# Reshaping a minibinder against ribosomal protein eL18

The target is eL18, a protein of the large ribosomal subunit of Methanosarcina acetivorans.

Target sequence: MGKKSLVKLTRKTNPRIVSLILTLKERANGDSAPIWKDIAKRLEAPSRNYAAVNISKINRHTAEDDVLLIPGKVLGAGLLDHPVTIAALTFSDSAFEKITEAGGKCLSLEEIMEANPKGSGIRIFR

Its site spans helices near the amino terminus and a neighboring patch of helix, strand and loop. An 89-residue minibinder lays its first and third helices across this surface.

Starting design: QELSEEERRELEELRRFFARAFEYYLDLADEADASPELVARAEAIRRAYLANPNDLERGEALLIEQGRLYAAVQREERARRRARHHHHQ

Modelled complex:
Amino acid sequence: MGKKSLVKLTRKTNPRIVSLILTLKERANGDSAPIWKDIAKRLEAPSRNYAAVNISKINRHTAEDDVLLIPGKVLGAGLLDHPVTIAALTFSDSAFEKITEAGGKCLSLEEIMEANPKGSGIRIFR
Amino acid sequence: QELSEEERRELEELRRFFARAFEYYLDLADEADASPELVARAEAIRRAYLANPNDLERGEALLIEQGRLYAAVQREERARRRARHHHHQ
């Protein structure tokens, strides 16, 4: 990354977000996986613009065993009645419990990049 | 081949950020009760950075490596949380 771009990035107060953005950009290049560059761009925006998605919306728009990536937080309102794998920046305690109870799986953004470097089969959800 | 005042200020800003970031990840590992092996690896990454803190390209690479290590920390923590949830059902 260019020095001036890196300086601007490090002015974000959260080192985890900076590390995520750097990793996403490296992964997009190294694995020819443009999904990670798209996610990096979303995380470069102010944090107030990050996704916030309730369980009810996930339930309405997904099928069993779908894999979602949410560039933001998963909130616990509503019910989930089928297993879904969800990668996100954070999960509320209620969201984590509801996803697990439905037989699904919670991953961090760091985890899904390691598990699926090419980003195959992942739907970005807002 | 002298750095401008702006360039020197930017270099200093980046060095301070990286030092703080590696400490931040150690704090995260402690809060997550990470295994001694993962803590030792996170400490080793921080020491590698501090050995040559003016090498910004290396600092960037080490921060990426630290983020990858953090995925393992989170996986351990989630596994423990899932075990407690299952046990209490």

The first helix covers target Val7, Thr10 and Pro15, while the third runs from target Leu22 past Glu111 to Asp93 and Phe96. All structures and shifts in binding here come from computation, and none has been checked by experiment. Each candidate changes binder residues in the current lead, initially the starting design, and is compared with it.

## Arginine 75 to isoleucine, arginine 81 to methionine

What happens when two positive side chains become hydrophobic?

Prediction: The modelled interaction gets weaker. Binder Ile75 settles against target Glu111, and Met81 still touches target Phe96, but the salt bridge and backbone hydrogen bond to target Asp93 disappear. Those polar links may be worth more than the added packing.

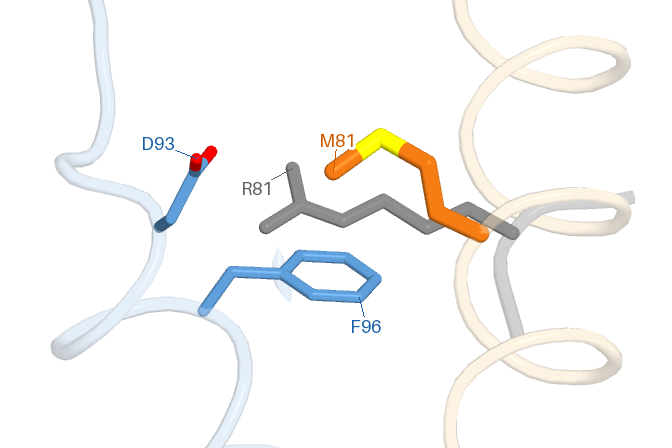
Arginine 81 to methionine near target Asp93 and Phe96, with the old side chain gray, the new one orange and target residues blue. Here and below, any dashes link polar atoms that lie close in one sampled model; the text goes by what most predictions agree on, which may be fewer bonds.

## Tyrosine 24 to phenylalanine, alanine 71 to tyrosine

How does losing a hydroxyl combine with gaining a ring?

Prediction: Predicted binding is sharply reduced. Binder Phe24 keeps target Pro15 but loses Arg16 and the hydrogen bond to Asn14. Binder Tyr71 hydrogen-bonds to target Ser108 and Glu111, yet contacts with target Ser19 fall away, suggesting that its bulk displaces the binder.

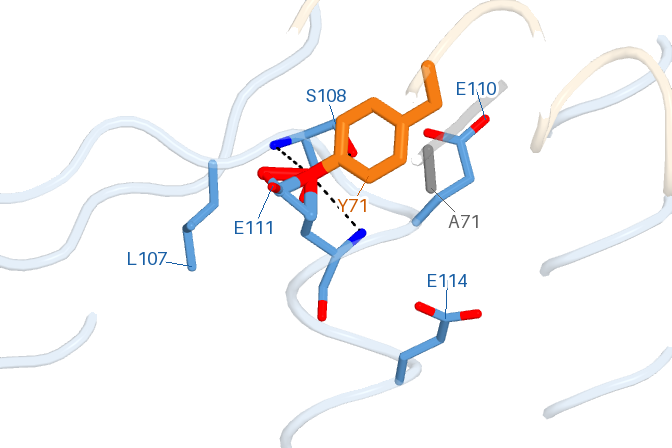
Alanine 71 to tyrosine near target Ser108, Glu110 and Glu111.

## Tyrosine 25 to methionine, glutamine 74 to alanine

How much do two hydrogen-bonding side chains matter?

Prediction: Predicted binding is essentially unchanged. The side-chain bonds to target Ser19 and Ser108 go, and binder Met25 finds no lasting partner. Binder Ala74 packs against target Glu111 and binder Glu10 pairs with target Lys3, which may compensate.

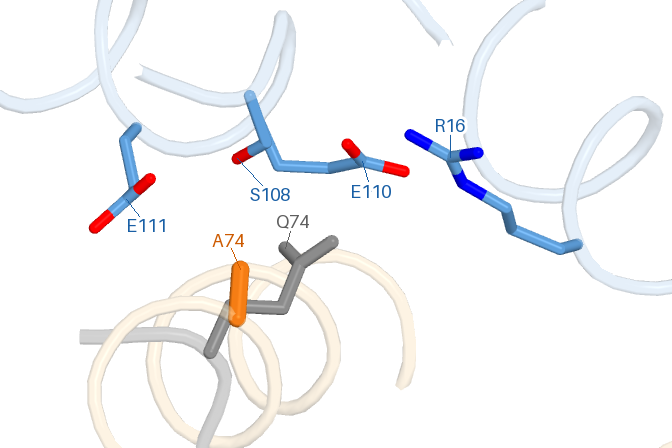
Glutamine 74 to alanine near target Ser108 and Glu111.

## Glutamate 10 to phenylalanine, arginine 75 to asparagine

What if a ring and an amide replace two charges?

Prediction: This candidate is slightly disfavored by the calculation. Binder Phe10 reaches target Lys4 as well as Val7, while position 75 still only grazes target Glu111. Binder Arg68 loses its salt bridge to target Glu26, a possible cost.

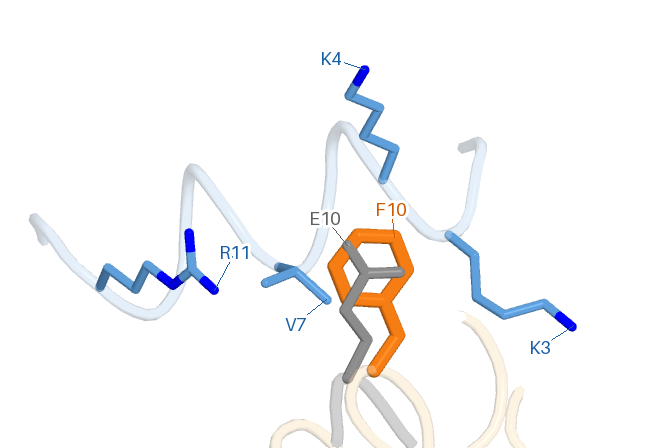
Glutamate 10 to phenylalanine near target Lys4 and Val7.

## Phenylalanine 17 to tyrosine, arginine 78 to phenylalanine

How does the site respond to an extra hydroxyl and another ring?

Prediction: The modelled interaction stays about level. Binder Tyr17 preserves the old packing and adds a hydrogen bond to the backbone of target Thr13. Binder Phe78 exchanges the salt bridge with target Glu111 for contact with Phe91 and Leu107, so gains and losses may cancel.

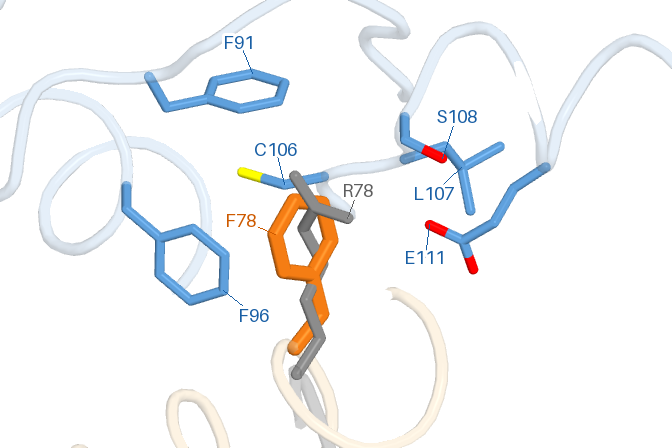
Arginine 78 to phenylalanine near target Phe91, Phe96 and Glu111.

## Tyrosine 25 to methionine, glutamate 60 to methionine

What do two flexible, nonpolar side chains do here?

Prediction: The design is predicted to bind worse. Binder position 25 lets go of target Ser19, and position 60 shifts from target Leu22 to Leu6. Binder Ala21 also leaves target Pro15. Met25 is tolerated alongside Ala74, so the combination may be responsible.

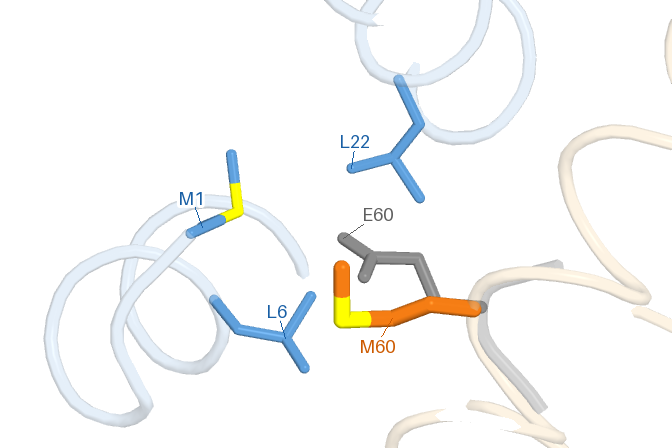
Glutamate 60 to methionine near target Met1, Leu6 and Leu22.

## Glutamate 7 to tryptophan, arginine 81 to leucine

What if both ends of the interface become more hydrophobic?

Prediction: Predicted binding is slightly reduced. Binder Trp7 rests against target Lys3, which the glutamate only brushes. Binder Leu81 retains target Phe96 but cannot bond with Asp93. As with methionine there, the missing charge pair is a plausible cause.

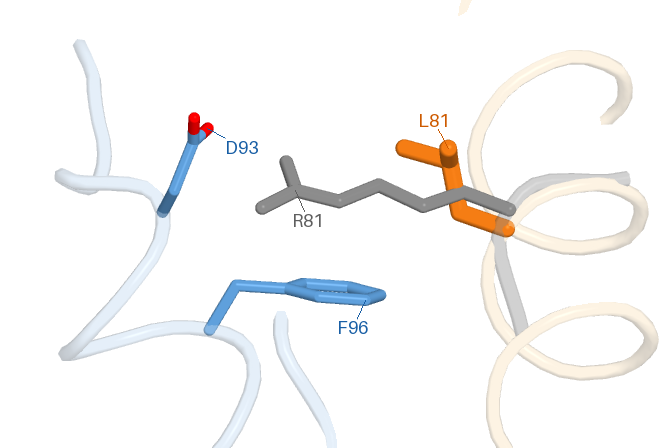
Arginine 81 to leucine near target Asp93 and Phe96.

## Arginine 20 to tyrosine, tyrosine 25 to phenylalanine

What comes of rearranging the first helix's aromatic residues?

Prediction: The modelled interaction gets stronger, and this becomes the current lead. Binder Tyr20 lies against target Pro15, whereas the arginine has no steady partner. Binder Phe25 gives up target Ser19 and makes no lasting contact in this model. Aromatic faces suit proline rings, making Tyr20 a plausible contributor, though neither change is tested alone.

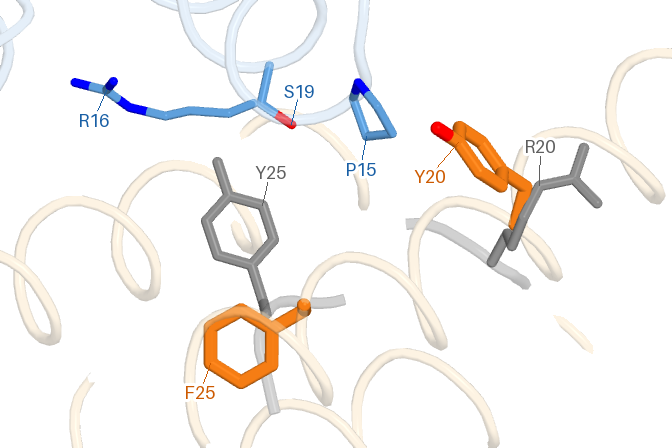
Arginine 20 to tyrosine and tyrosine 25 to phenylalanine near target Pro15, Arg16 and Ser19.

## Glutamate 60 to methionine, arginine 82 to leucine

How does a more hydrophobic third helix fare?

Prediction: The calculation finds little difference. Binder Met60 again trades target Leu22 for Leu6. Binder Leu82 packs against target Phe96 and Thr100, where arginine merely skims Phe96. Losses elsewhere, including binder Leu63 against target Leu22, may offset this.

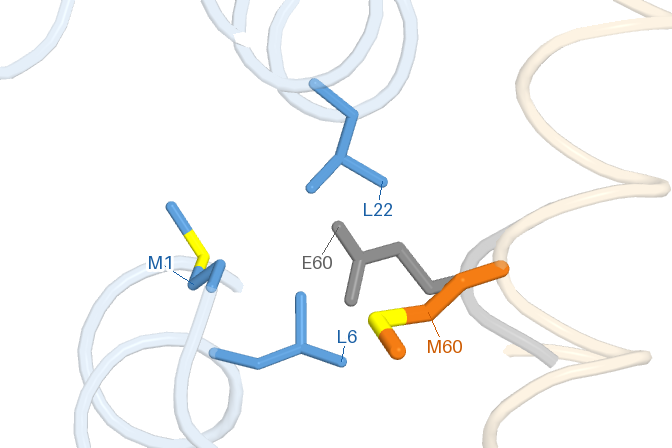
Glutamate 60 to methionine near target Leu6 and Leu22.

## Tyrosine 24 to tryptophan, glycine 67 to alanine

What follows from enlarging two central residues?

Prediction: The pair is disfavored by the calculation. Binder Trp24 extends from target Pro15 to Asn14 and Arg16, and binder Ala67 firms up a glancing contact with target Ser19. Binder Arg78 loses target Leu107, but the contacts, mostly gains, do not readily explain the result.

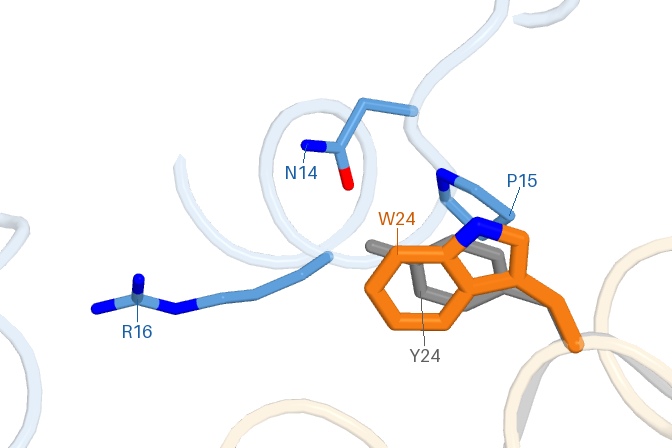
Tyrosine 24 to tryptophan near target Asn14, Pro15 and Arg16.

## Alanine 29 to methionine, aspartate 30 to arginine

What effect, if any, do changes outside the interface have?

Prediction: Predicted binding is slightly improved, and both changes join the current lead. Neither position touches the target steadily, before or after. Elsewhere, binder Glu10 gains a salt bridge to target Lys4 while other contacts come and go, so any effect is presumably indirect.

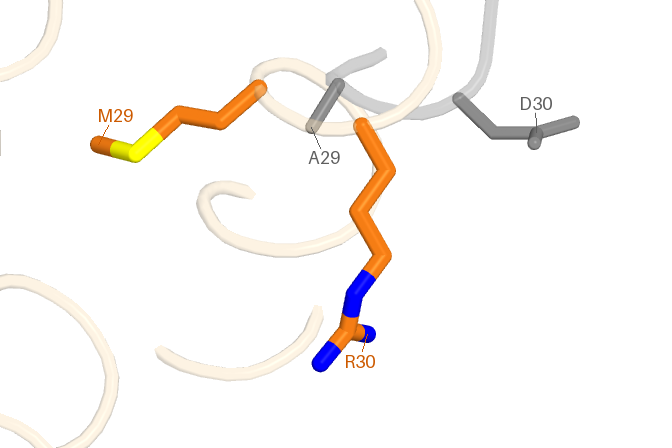
Alanine 29 to methionine and aspartate 30 to arginine, with no target residue near enough to draw.

## Phenylalanine 17 to arginine, glutamate 65 to arginine

How do two arginines fare, one inside the interface and one outside?

Prediction: The modelled interaction gets much weaker. Binder Arg17 reaches target Leu6 and bonds to the backbone of Thr10 and Lys12, but the ring's packing against target Thr10, Pro15 and Val18 is gone. Binder position 65 stays out of contact. Placing a charge on this largely nonpolar patch is the likelier cost.

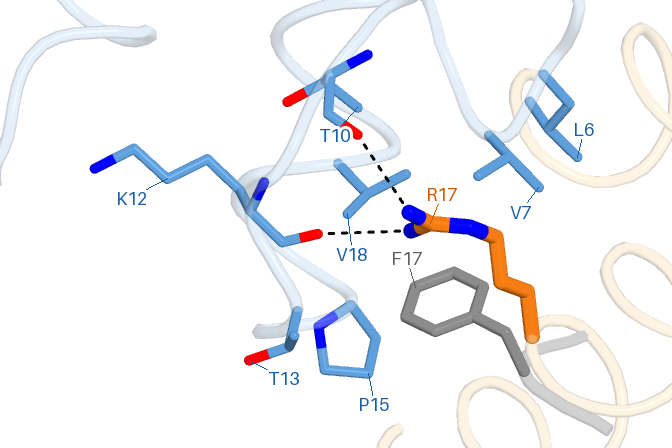
Phenylalanine 17 to arginine near target Thr10, Pro15 and Val18.

## Tyrosine 24 to serine, leucine 63 to serine

What if two large side chains become small and polar?

Prediction: This candidate is predicted to bind worse. Binder Tyr24 covers target Asn14, Pro15 and Arg16 in the current lead, while serine scarcely reaches Pro15. Binder Ser63 swaps packing against target Ser19 for an extra hydrogen bond, which probably cannot repay the lost surface.

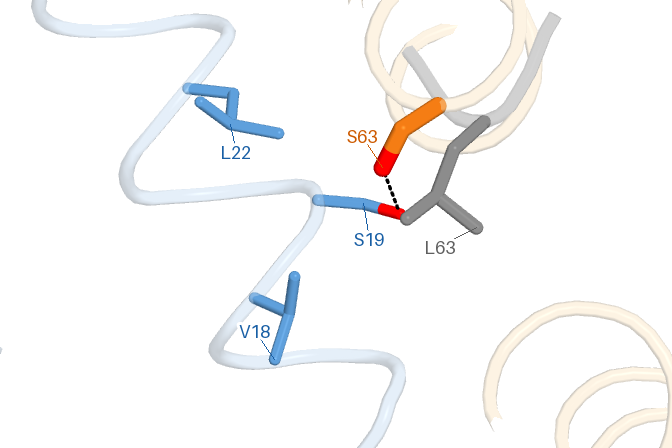
Leucine 63 to serine near target Val18, Ser19 and Leu22.

## Phenylalanine 25 to methionine, glutamine 74 to alanine

How does this methionine and alanine pairing behave in the current lead?

Prediction: Predicted binding is about the same. Binder Phe25 by now contacts target Pro15, Arg16 and Ser19, and methionine abandons them. Binder Ala74 meets target Glu111 in place of glutamine's faint contacts, and binder Glu60 engages target Met1, perhaps balancing the loss.

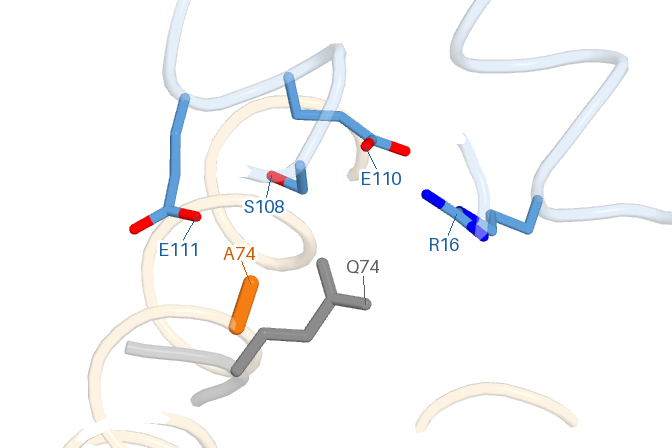
Glutamine 74 to alanine near target Ser108, Glu110 and Glu111.

## Isoleucine 64 to glutamate, arginine 81 to methionine

What does a more negative third helix do?

Prediction: The calculation disfavors it. Binder Glu64 keeps isoleucine's contacts with target Leu22 and Thr23, but puts an acid near target Glu26. Binder Met81 holds target Phe96 and forfeits the salt bridge to Asp93. Either change could suit this acidic surface poorly.

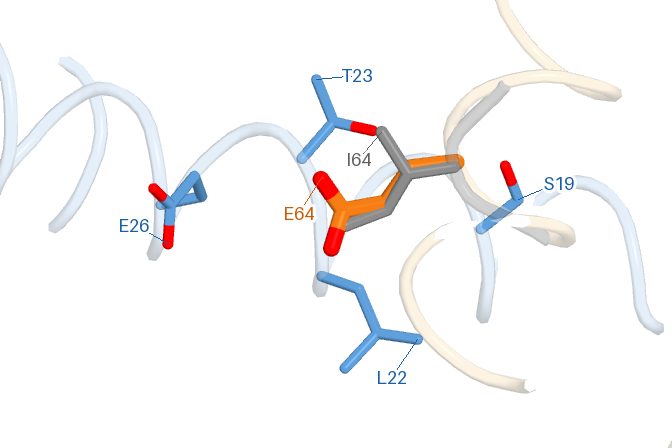
Isoleucine 64 to glutamate near target Leu22, Thr23 and Glu26.

## Glutamate 60 to methionine, leucine 69 to valine

What happens when this methionine comes with a smaller residue off the interface?

Prediction: The design is predicted to bind better and becomes the current lead. Binder Met60 touches target Leu6 and Leu22, as the glutamate now does, and position 69 stays out of contact. Methionine plausibly suits those leucines better, but earlier candidates containing it show no gain, so the background or binder Val69 may matter.

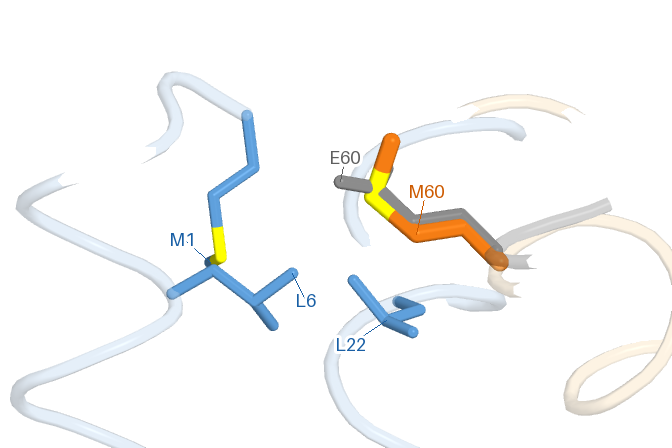
Glutamate 60 to methionine near target Met1, Leu6 and Leu22.

## Glutamate 13 to asparagine, phenylalanine 25 to glutamine

How do amides compare with an acid and a ring?

Prediction: Predicted binding is greatly reduced. Binder Asn13 loses both the packing and the salt bridge with target Arg11, and binder Gln25 only skims target Pro15, Arg16 and Ser19. Since an earlier candidate tolerates losing that ring, the broken bridge or glutamine's polarity may matter more.

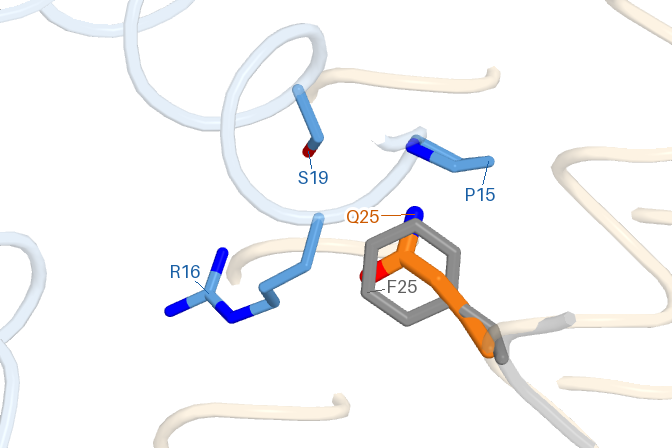
Phenylalanine 25 to glutamine near target Pro15, Arg16 and Ser19.

## Isoleucine 64 to lysine, arginine 78 to tyrosine

What if one position gains a positive charge as another loses it?

Prediction: The modelled interaction is little changed. Binder Lys64 keeps target Leu22 and Thr23 and adds a salt bridge to Glu26. Binder Tyr78 gains target Phe91 but drops the bridge to Glu111 and the backbone bond to Cys106, apparently an even trade overall.

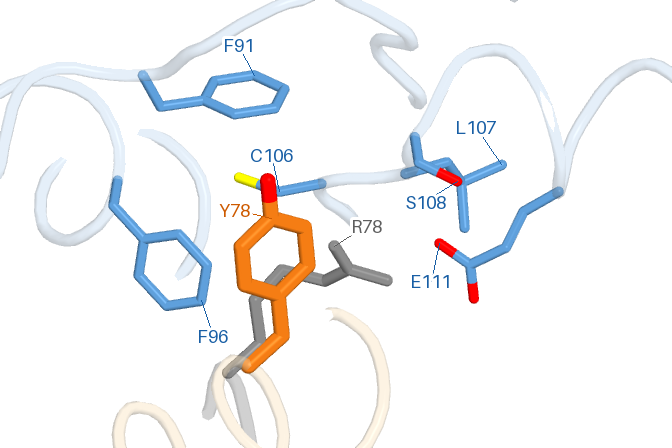
Arginine 78 to tyrosine near target Phe91, Cys106 and Glu111.

## Alanine 21 to threonine, glutamate 65 to arginine

What results from a branched side chain and a charge reversal?

Prediction: The modelled interaction gets weaker. Binder position 21 still touches target Pro15, and position 65 has no steady partner. However, binder Phe25 loses target Pro15 and binder Tyr24 loses target Asn14. Threonine may crowd the rings, although binder Arg65 could also contribute.

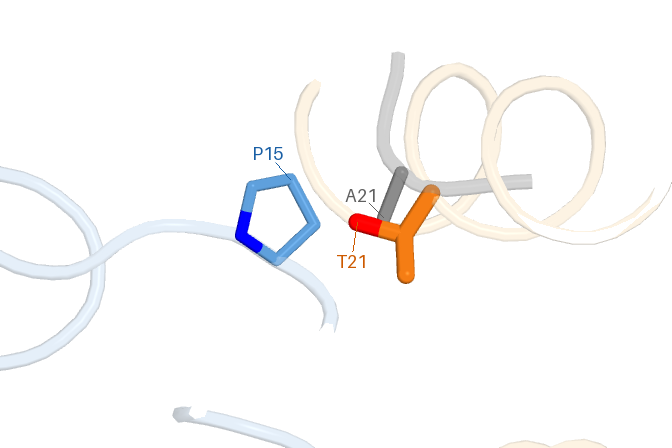
Alanine 21 to threonine near target Pro15.

## What this target wants from a binder

The best design overall comes from glutamate 60 to methionine with leucine 69 to valine, and also carries binder Tyr20, Phe25, Met29 and Arg30. It is predicted to bind far better than the start, with a confidently modelled interface.

Final design: QELSEEERRELEELRRFFAYAFEYFLDLMREADASPELVARAEAIRRAYLANPNDLERGMALLIEQGRVYAAVQREERARRRARHHHHQ

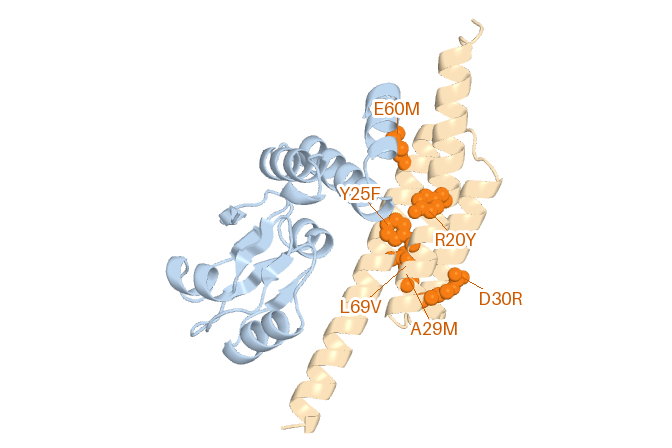
The final complex, with the target pale blue, the binder pale orange and side chains that differ from the start as orange spheres.

The predictions favor an aromatic cluster around target Pro15, built from binder Phe17, Tyr20, Tyr24 and Phe25 beside a small Ala21. They also favor nonpolar packing from binder Met60, Leu63 and Ile64 along target Leu6, Ser19, Leu22 and Thr23. Complementary charges flank this core: binder Glu13 pairs with target Arg11, and binder Arg81 with target Asp93. Binder position 78 appears to accept either arginine or an aromatic ring against target Phe96.

Because the changes come in pairs, advice on single positions remains an inference. The predictions argue against a charge at binder position 17, an acid at 64, extra bulk at 21 or 71, serines at 24 and 63, and removing the charges at 13 or 81. They favor preserving the central packing over adding hydrogen bonds at its expense.